# Editing an antibody Fv against a DUF7662 protein

The binder covers a patch of helices and loops on a DUF7662 domain-containing protein from Caulobacterales. This surface mixes charged and polar side chains with nonpolar ones, including leucine, valine and tryptophan.

Target sequence: MSKYDPLSGHLRRQRQDELELTFVEIERILGAMLPKSAALPQWWSNVTDPKTTHVQRKAWRDAGYDAFLLTGKDRVRFRRTVSSRPLSLKL

Starting Fv: VH: EVQLQQSGAEVVRSGASVKLSCTASGFSITSFVIHWVKQRPEKGLEWIGWIDSSGNTNYVPKFQGKATMTADTSSNTAYLQLSSLTSEDTAVYYCNAYYLGTLENIEYWGQGTLVTVSA VL: DIVMTQSQKFMSTSVGDRVSITCKASQNVYRSLAWYQQKPGQSPKLMIYSASYRDTGVPDRFTGSGSGTDFTLTISNMQSEDLADYFCQQYSSQHYTFGAGTKLELK

Predicted structure:
Amino acid sequence: MSKYDPLSGHLRRQRQDELELTFVEIERILGAMLPKSAALPQWWSNVTDPKTTHVQRKAWRDAGYDAFLLTGKDRVRFRRTVSSRPLSLKL
Amino acid sequence: EVQLQQSGAEVVRSGASVKLSCTASGFSITSFVIHWVKQRPEKGLEWIGWIDSSGNTNYVPKFQGKATMTADTSSNTAYLQLSSLTSEDTAVYYCNAYYLGTLENIEYWGQGTLVTVSA
Amino acid sequence: DIVMTQSQKFMSTSVGDRVSITCKASQNVYRSLAWYQQKPGQSPKLMIYSASYRDTGVPDRFTGSGSGTDFTLTISNMQSEDLADYFCQQYSSQHYTFGAGTKLELK
Repeated sequence: MSKYDPLSGHLRRQRQDELELTFVEIERILGAMLPKSAALPQWWSNVTDPKTTHVQRKAWRDAGYDAFLLTGKDRVRFRRTVSSRPLSLKL
Repeated sequence: EVQLQQSGAEVVRSGASVKLSCTASGFSITSFVIHWVKQRPEKGLEWIGWIDSSGNTNYVPKFQGKATMTADTSSNTAYLQLSSLTSEDTAVYYCNAYYLGTLENIEYWGQGTLVTVSA
Repeated sequence: DIVMTQSQKFMSTSVGDRVSITCKASQNVYRSLAWYQQKPGQSPKLMIYSASYRDTGVPDRFTGSGSGTDFTLTISNMQSEDLADYFCQQYSSQHYTFGAGTKLELK
């Protein structure tokens, strides 16, 4: 069980296409502190690189979200990915 | 053994350029963001910017045009080039590396490189 | 840029003392505040991050507190090896900035 599973679980329970969580809220969900590097956009990168150790991406990517650090605001915006919805569906 | 080894001290003429290196041992820079920091005794620590393993950079505006950061993942080395040197560029330059992977807070510092700009 | 102000440039202290070093940010940096220790001839060493969390191996006599704009590093039971320069550093914005430092000296 990954240490990131609580965040993935939280995001899977969300019905919104978009939500924001502060660093404190994310830490509370994880039961662990975010490292200093979480203030860098690269920590929240949505790109999957097979050579990377950025396994934390699975926490939001597996839940169908992209993460976007709101620099200088101590919070992250999670937006449901376009790939998690059929693009061909008519509304 | 984990370390960031920086290149040796430089004495360079005003108007010239210098290229400093920062080589990682015991880890791959591809899993880190590399930061560069300038230190002068009277001016304290100044953050220059960061570079990631994809080559993306972010510079503090005062260092735009002065500093150029590059990285070579094949040699596990980051570089800082300083151009059009003046006496204001005389300083110790540090590299440091921030791990991007886990919830663990991992940060490594190089030993610093003294750059002295002569007339 | 976010200006980090350490109003005390020097502090005289003795072994066993309780020392408090202050740092003020020009705007809200939330908890994205670190404290670095630096001894002559050495690179900076991270002591505290996220305002109050000790880095691995840092003695528990070092305590960070505060959020927003006002931050304090407290050293209880001061030891001779704690004599150093101490810098606060915000990492909330894309442009990290440091305080000018507070140098601890023996009385």

Numbering runs sequentially along each chain and follows no antibody scheme. All structures and outcomes here are computed, not measured.

At the start, target K36 receives hydrogen bonds from both antibody chains, and target Q42 lies against heavy-chain V33, W50, D52 and L100. The heavy-chain loop CDR-H3 also reaches target Y4, W43 and Q56, while the light chain extends to target E27 and T71 through D74. Each variant is compared with the parent sequence, the best design so far.

## Variant 1: heavy-chain H35N, Y99L and L100N

Heavy-chain H35 grazes target L40, and heavy-chain Y99 hydrogen-bonds to target S37 and T53. Heavy-chain L100 rests against target Q42 and H54, with a backbone hydrogen bond to Q56.

If you make these edits, predicted binding drops sharply. No reliable bound structure emerges, so the cause is unclear, and the parent sequence stays.

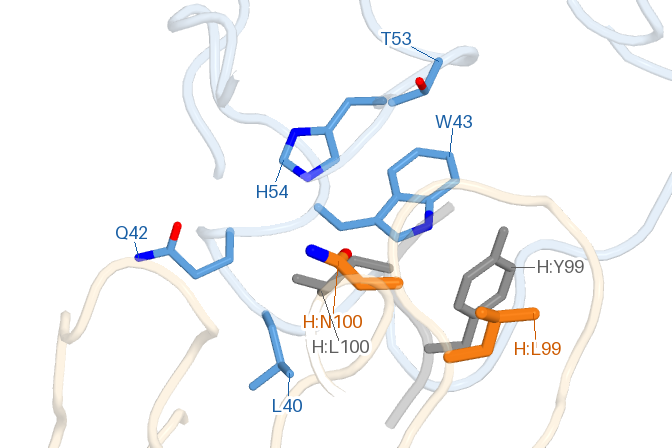
Heavy-chain L100N and Y99L, with old side chains gray, new ones orange, and target L40, Q42, W43, T53 and H54 blue. Dashes in these pictures mark polar contacts in a single prediction; the description keeps to bonds found in a majority of the models.

## Variant 2: heavy-chain Y99D

This CDR-H3 tyrosine hydrogen-bonds to target T53 and has a backbone hydrogen bond to target S37.

For Y99D, we'd expect stronger binding than the parent sequence's, so the edit is carried forward. Aspartate keeps only the S37 bond. Heavy-chain L100 trades target H54 for W43, heavy-chain N105 gains packing against target K36, and light-chain Q94 leaves target T71. A smaller, acidic residue may help the loop settle near this lysine-bearing patch.

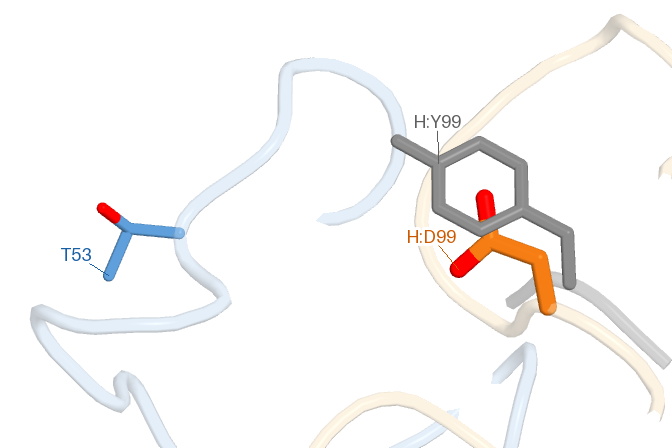
Heavy-chain Y99D beside target T53.

## Variant 3: heavy-chain T102G

Farther along CDR-H3, this threonine only brushes target W43.

All told, T102G is predicted to bind more strongly, and it joins the parent sequence. Glycine makes backbone hydrogen bonds to target K3, Y4 and Q56. Heavy-chain G101 gains one to target W43, and heavy-chain L100 regains target H54, though some packing against target Y4 and K36 goes. Removing the side chain probably lets the backbone approach more closely or bend more freely.

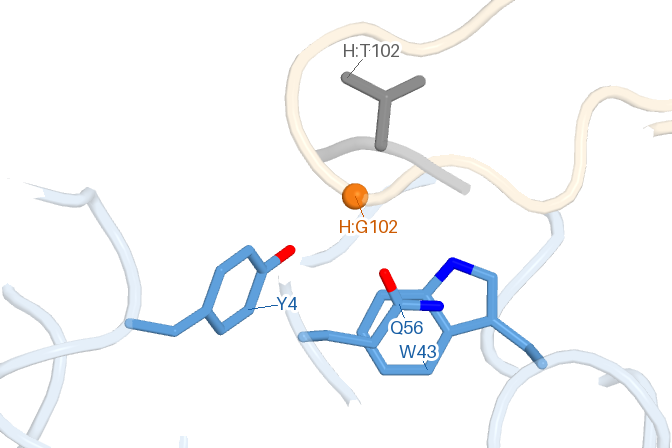
Heavy-chain T102G with target Y4, W43 and Q56.

## Variant 4: heavy-chain L100N and G102A, light-chain Y96S

Heavy-chain L100 lies against target Q42, W43 and H54, and heavy-chain G102 bonds to target K3, Y4 and Q56. Light-chain Y96 skims target K36, A39 and L40.

According to the prediction, this variant binds far worse than the parent sequence, and it is dropped. Its placement is uncertain. Lost leucine packing or a crowded loop could contribute, but the edits cannot be separated.

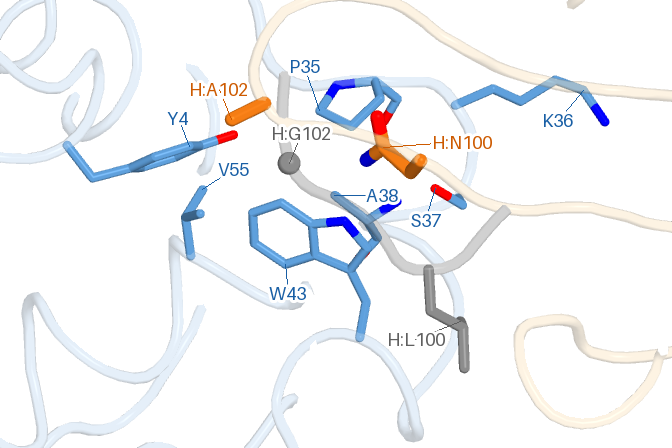
Heavy-chain L100N and G102A overlaid on the parent's pose, with target Y4, P35, K36, S37, A38, W43 and V55.

## Variant 5: heavy-chain G101S

This CDR-H3 glycine has a backbone hydrogen bond to target W43.

So here's the prediction for G101S: it binds about the same, and the parent sequence stays. Serine makes a backbone-to-backbone bond with target V55, while its neighbours lose bonds to target W43, K3 and Q56. The gains and losses seem to cancel.

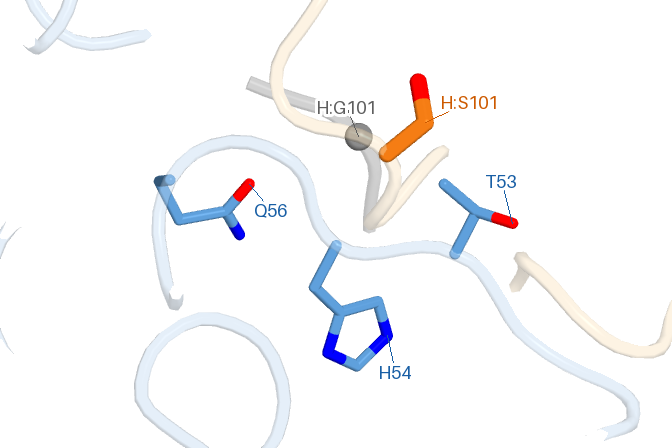
Heavy-chain G101S with target T53, H54 and Q56.

## Variant 6: heavy-chain Y98M and D99L, light-chain Y30L

Heavy-chain Y98 hydrogen-bonds to target K36 and presses against K36 and L40. Heavy-chain D99 bonds to target S37, and light-chain Y30 covers target K73 and D74.

Make these edits and predicted binding falls steeply, so none is kept. There is no dependable structure to explain why, although one edit does remove the previously helpful aspartate.

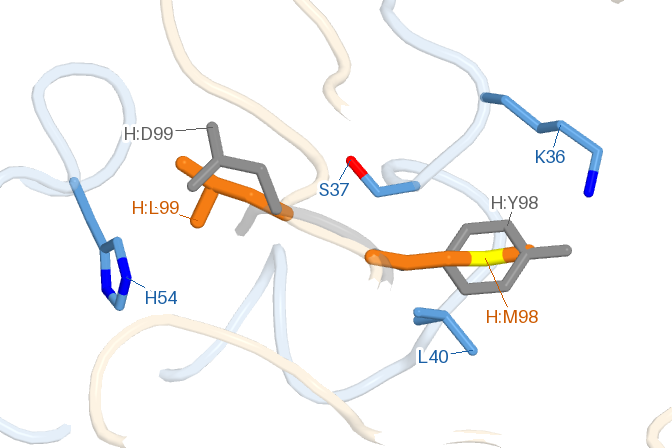
Heavy-chain Y98M and D99L overlaid on the parent's pose, with target K36, S37, L40 and H54.

## Variant 7: heavy-chain D52P

This CDR-H2 aspartate sits against target Q42 and hydrogen-bonds to it.

For D52P, we'd expect weaker binding, so aspartate stays. Proline still touches Q42 but loses the hydrogen bond, while light-chain Q94 regains target T71. The missing polar partner is the likely cost, though proline may also strain the loop.

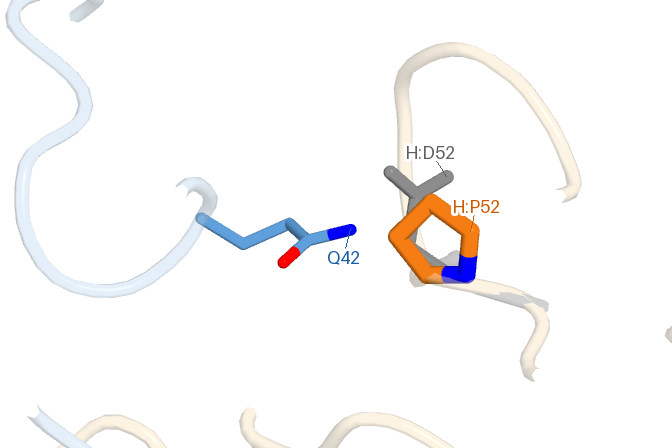
Heavy-chain D52P beside target Q42.

## Variant 8: heavy-chain G101D, light-chain Y30L and D55N

Heavy-chain G101 bonds to target W43, light-chain Y30 rests on target K73 and D74, and light-chain D55 has no lasting contact.

All told, predicted binding is essentially unchanged, and the edits are set aside. The new aspartate lies against target V55, leucine keeps the tyrosine's partners, and asparagine stays unengaged. Light-chain S32 and Y53 gain hydrogen bonds to target D74 and E27, respectively. These positions appear tolerant, although opposing effects could be cancelling.

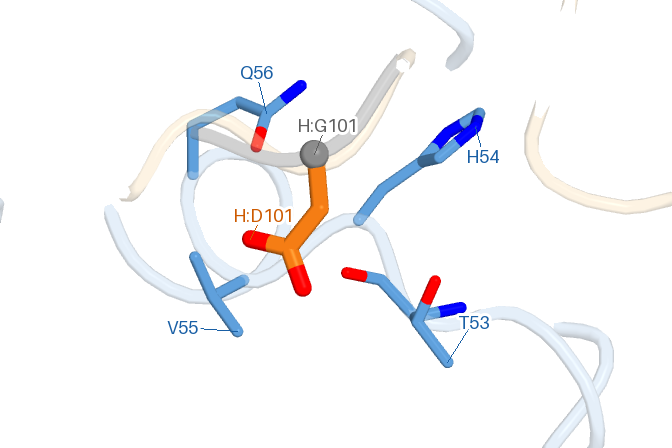
Heavy-chain G101D with target T53, H54, V55 and Q56.

## Variant 9: heavy-chain Y98S and G102A, light-chain Y96I

Heavy-chain Y98 engages target K36 and L40, both of which light-chain Y96 grazes. Heavy-chain G102 bonds to target K3, Y4 and Q56.

The prediction has this variant binding far worse than the parent sequence, which stays. Serine just reaches target S37, isoleucine has no stable contact, and heavy-chain E107 forms a salt bridge with target K36. Alanine presses against target Y4 and Q56 but keeps only the Y4 bond. Its methyl group may displace the backbone, though any of the edits could contribute.

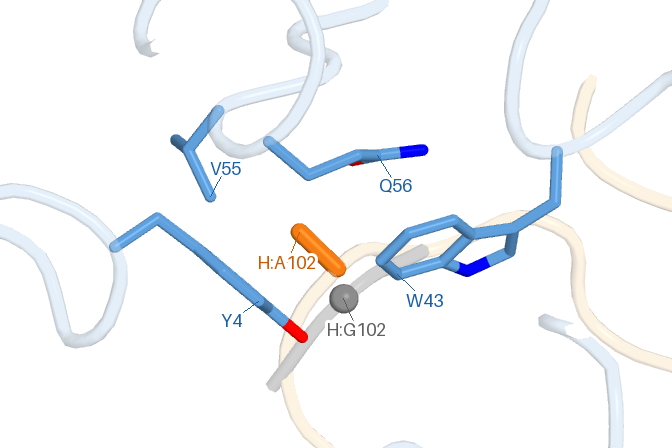
Heavy-chain G102A with target Y4, W43, V55 and Q56.

## Variant 10: heavy-chain G102D

Here the glycine that bonds to target K3, Y4 and Q56 changes alone.

Here's how G102D comes out: predicted binding is far weaker, so glycine stays. Aspartate lies against target Y4 and V55 without those backbone bonds, and heavy-chain L103 loses target V55. Fitting a charged side chain into this tight, partly nonpolar spot is probably costly.

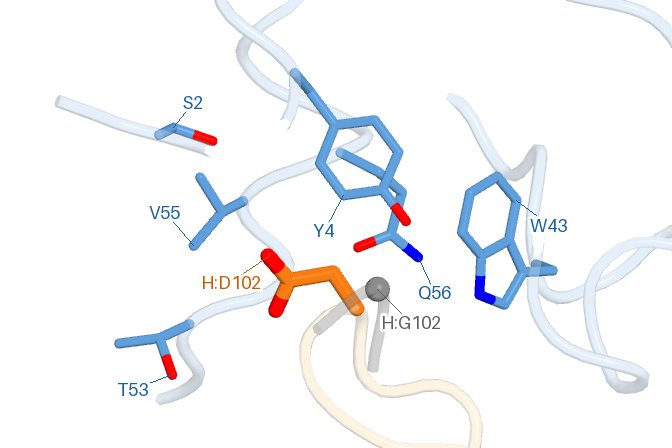
Heavy-chain G102D with target S2, Y4, W43, T53, V55 and Q56.

## Variant 11: heavy-chain D52N, light-chain Y49I and S92L

Heavy-chain D52 bonds to target Q42. Light-chain Y49, a framework residue, covers target P35 and K36, and light-chain S92 pairs backbones with target G72.

With these edits, predicted binding goes far down, and the parent sequence stays. The variant cannot be placed reliably. Losing the broad aromatic ring beside target K36 is one possible cause among several.

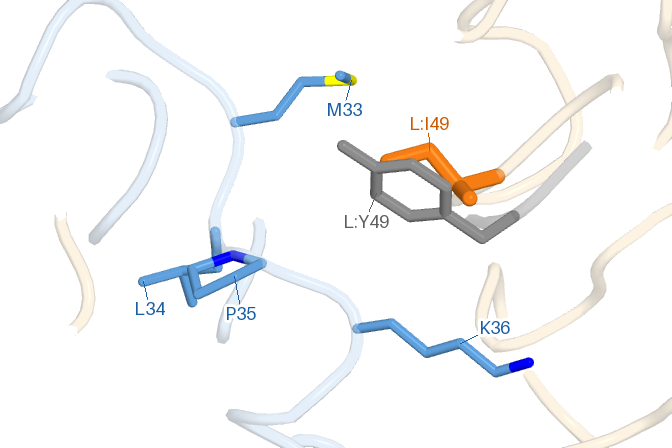
Light-chain Y49I with target M33, L34, P35 and K36.

## Variant 12: heavy-chain Y98D, G101S and E104D

Heavy-chain Y98 bonds to target K36 and touches target L40. Heavy-chain G101 bonds to target W43, and heavy-chain E104 brushes target P35.

For this variant, we'd expect stronger binding, and all three edits enter the parent sequence. Both new aspartates touch the target only lightly, but heavy-chain E107 gains a salt bridge to target K36. Serine meets target T53 and bonds to the V55 backbone, again at the expense of neighbouring backbone bonds. Light-chain Y53 gains a bond to target E27.

Replacing the bulky tyrosine with an acid may give target K36 more negative surroundings. Still, the same salt bridge appears in variant 9, and G101S alone is neutral, so no single edit earns the credit.

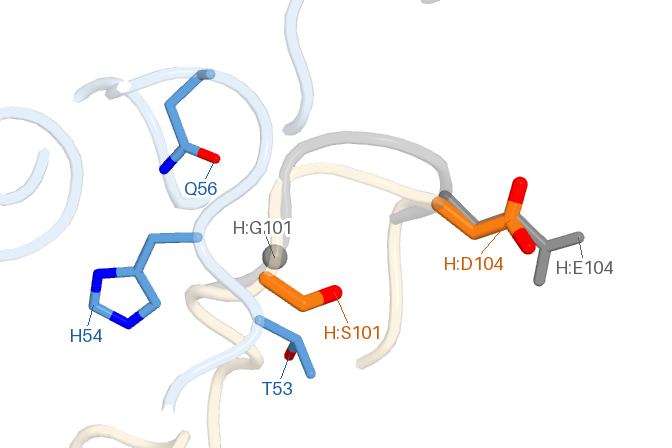
Heavy-chain G101S and E104D with target T53, H54 and Q56.

## Variant 13: heavy-chain L103S

This CDR-H3 leucine leans on target V55.

All told, L103S is predicted to bind about as well as the parent sequence, which stays. Serine only skims target K3 and V55, suggesting that the leucine's packing adds little.

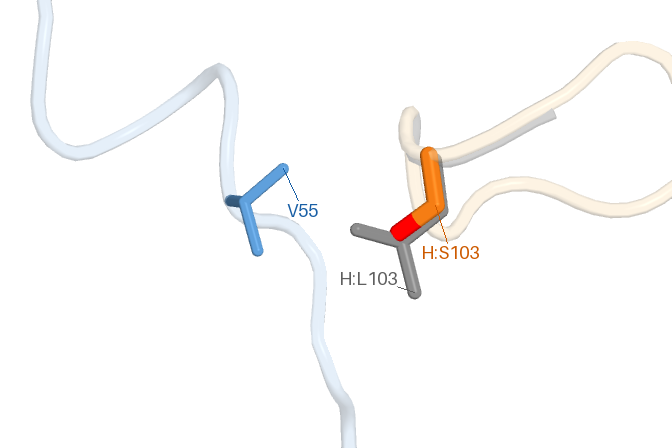
Heavy-chain L103S beside target V55.

## Variant 14: heavy-chain G102S

In the current parent sequence, this glycine has a backbone hydrogen bond to target Y4.

According to the prediction, G102S binds worse, and it is dropped. Serine's backbone bond goes to target W43 instead. Heavy-chain L103 shifts from target V55 to Y4, and heavy-chain S101 loses its bond to target V55. Even a small side chain seems to rearrange the loop.

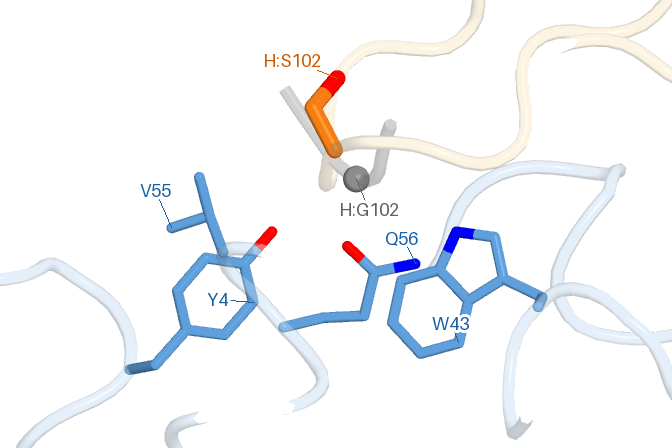
Heavy-chain G102S with target Y4, W43, V55 and Q56.

## Variant 15: heavy-chain D104H

This CDR-H3 aspartate makes only glancing contact with target P35.

So here's the prediction for D104H: it binds worse, and aspartate stays. Histidine touches P35 just as lightly. Some contacts appear elsewhere, but heavy-chain S101 and light-chain Y53 lose their bonds to target V55 and E27, respectively. Direct contacts don't explain the result, which may reflect loop shape or lost negative charge.

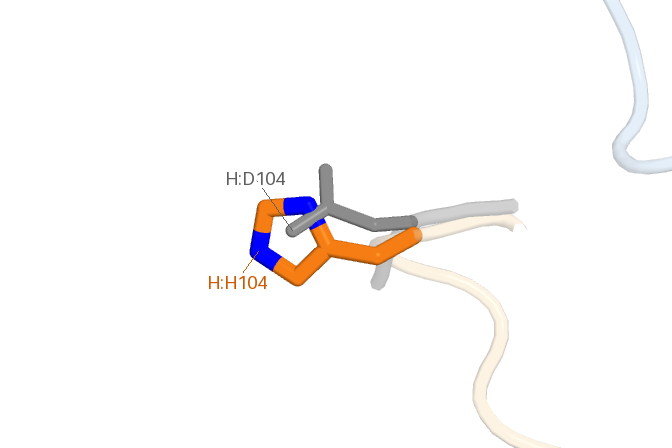
Heavy-chain D104H, with no target residue near enough to draw.

## Variant 16: heavy-chain G102V

Valine replaces the glycine whose backbone bond reaches target Y4.

If you make G102V, predicted binding goes down, so the parent sequence stays. Valine merely grazes target W43, and the Y4 bond disappears, as do bonds to target V55 and E27. The branched side chain probably prevents the close fit that glycine allows.

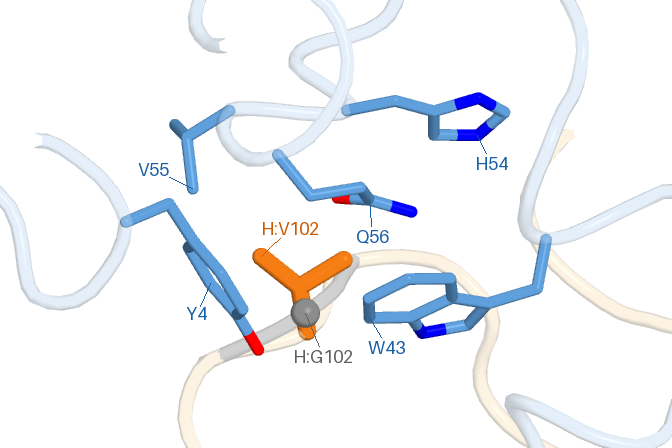
Heavy-chain G102V with target Y4, W43, H54, V55 and Q56.

## The resulting design: heavy-chain Y98D, Y99D, G101S, T102G and E104D

Variant 12 is the overall best. It is predicted to bind far better than the starting Fv, with a confidently modelled interface.

Final Fv: VH: EVQLQQSGAEVVRSGASVKLSCTASGFSITSFVIHWVKQRPEKGLEWIGWIDSSGNTNYVPKFQGKATMTADTSSNTAYLQLSSLTSEDTAVYYCNADDLSGLDNIEYWGQGTLVTVSA VL: DIVMTQSQKFMSTSVGDRVSITCKASQNVYRSLAWYQQKPGQSPKLMIYSASYRDTGVPDRFTGSGSGTDFTLTISNMQSEDLADYFCQQYSSQHYTFGAGTKLELK

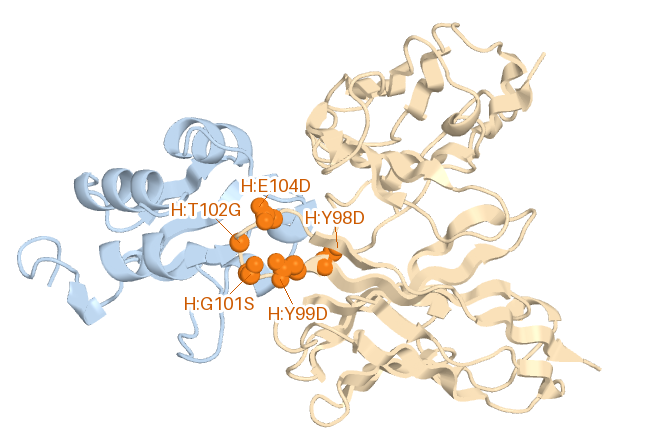
The whole final complex, with the target pale blue, the binder pale orange, and side chains that differ from the start as orange spheres.

## What this target wants

The predictions favor a CDR-H3 whose backbone lies close to target Y4, V55 and Q56. Glycine at heavy-chain 102 is the clearest preference, ahead of threonine, aspartate, serine and valine. Aspartate is favored over tyrosine at heavy-chain 99 and over histidine at 104, while heavy-chain 101 and 103 are more forgiving.

Around target K36, the favored design combines a salt bridge from heavy-chain E107, hydrogen bonds from light-chain Y36 and Q89, and aromatic packing from light-chain Y49 and Y91. Nearby heavy-chain D98 is supported only as part of a combination. Target Q42 appears to want a hydrogen-bonding partner at heavy-chain 52, surrounded by nonpolar heavy-chain V33, W50 and L100.

The predictions argue against adding a side chain at heavy-chain 102 or placing proline at heavy-chain 52. They also suggest caution with leucine at heavy-chain 99, asparagine at heavy-chain 100 and loss of light-chain Y49, although those changes appear only alongside other edits.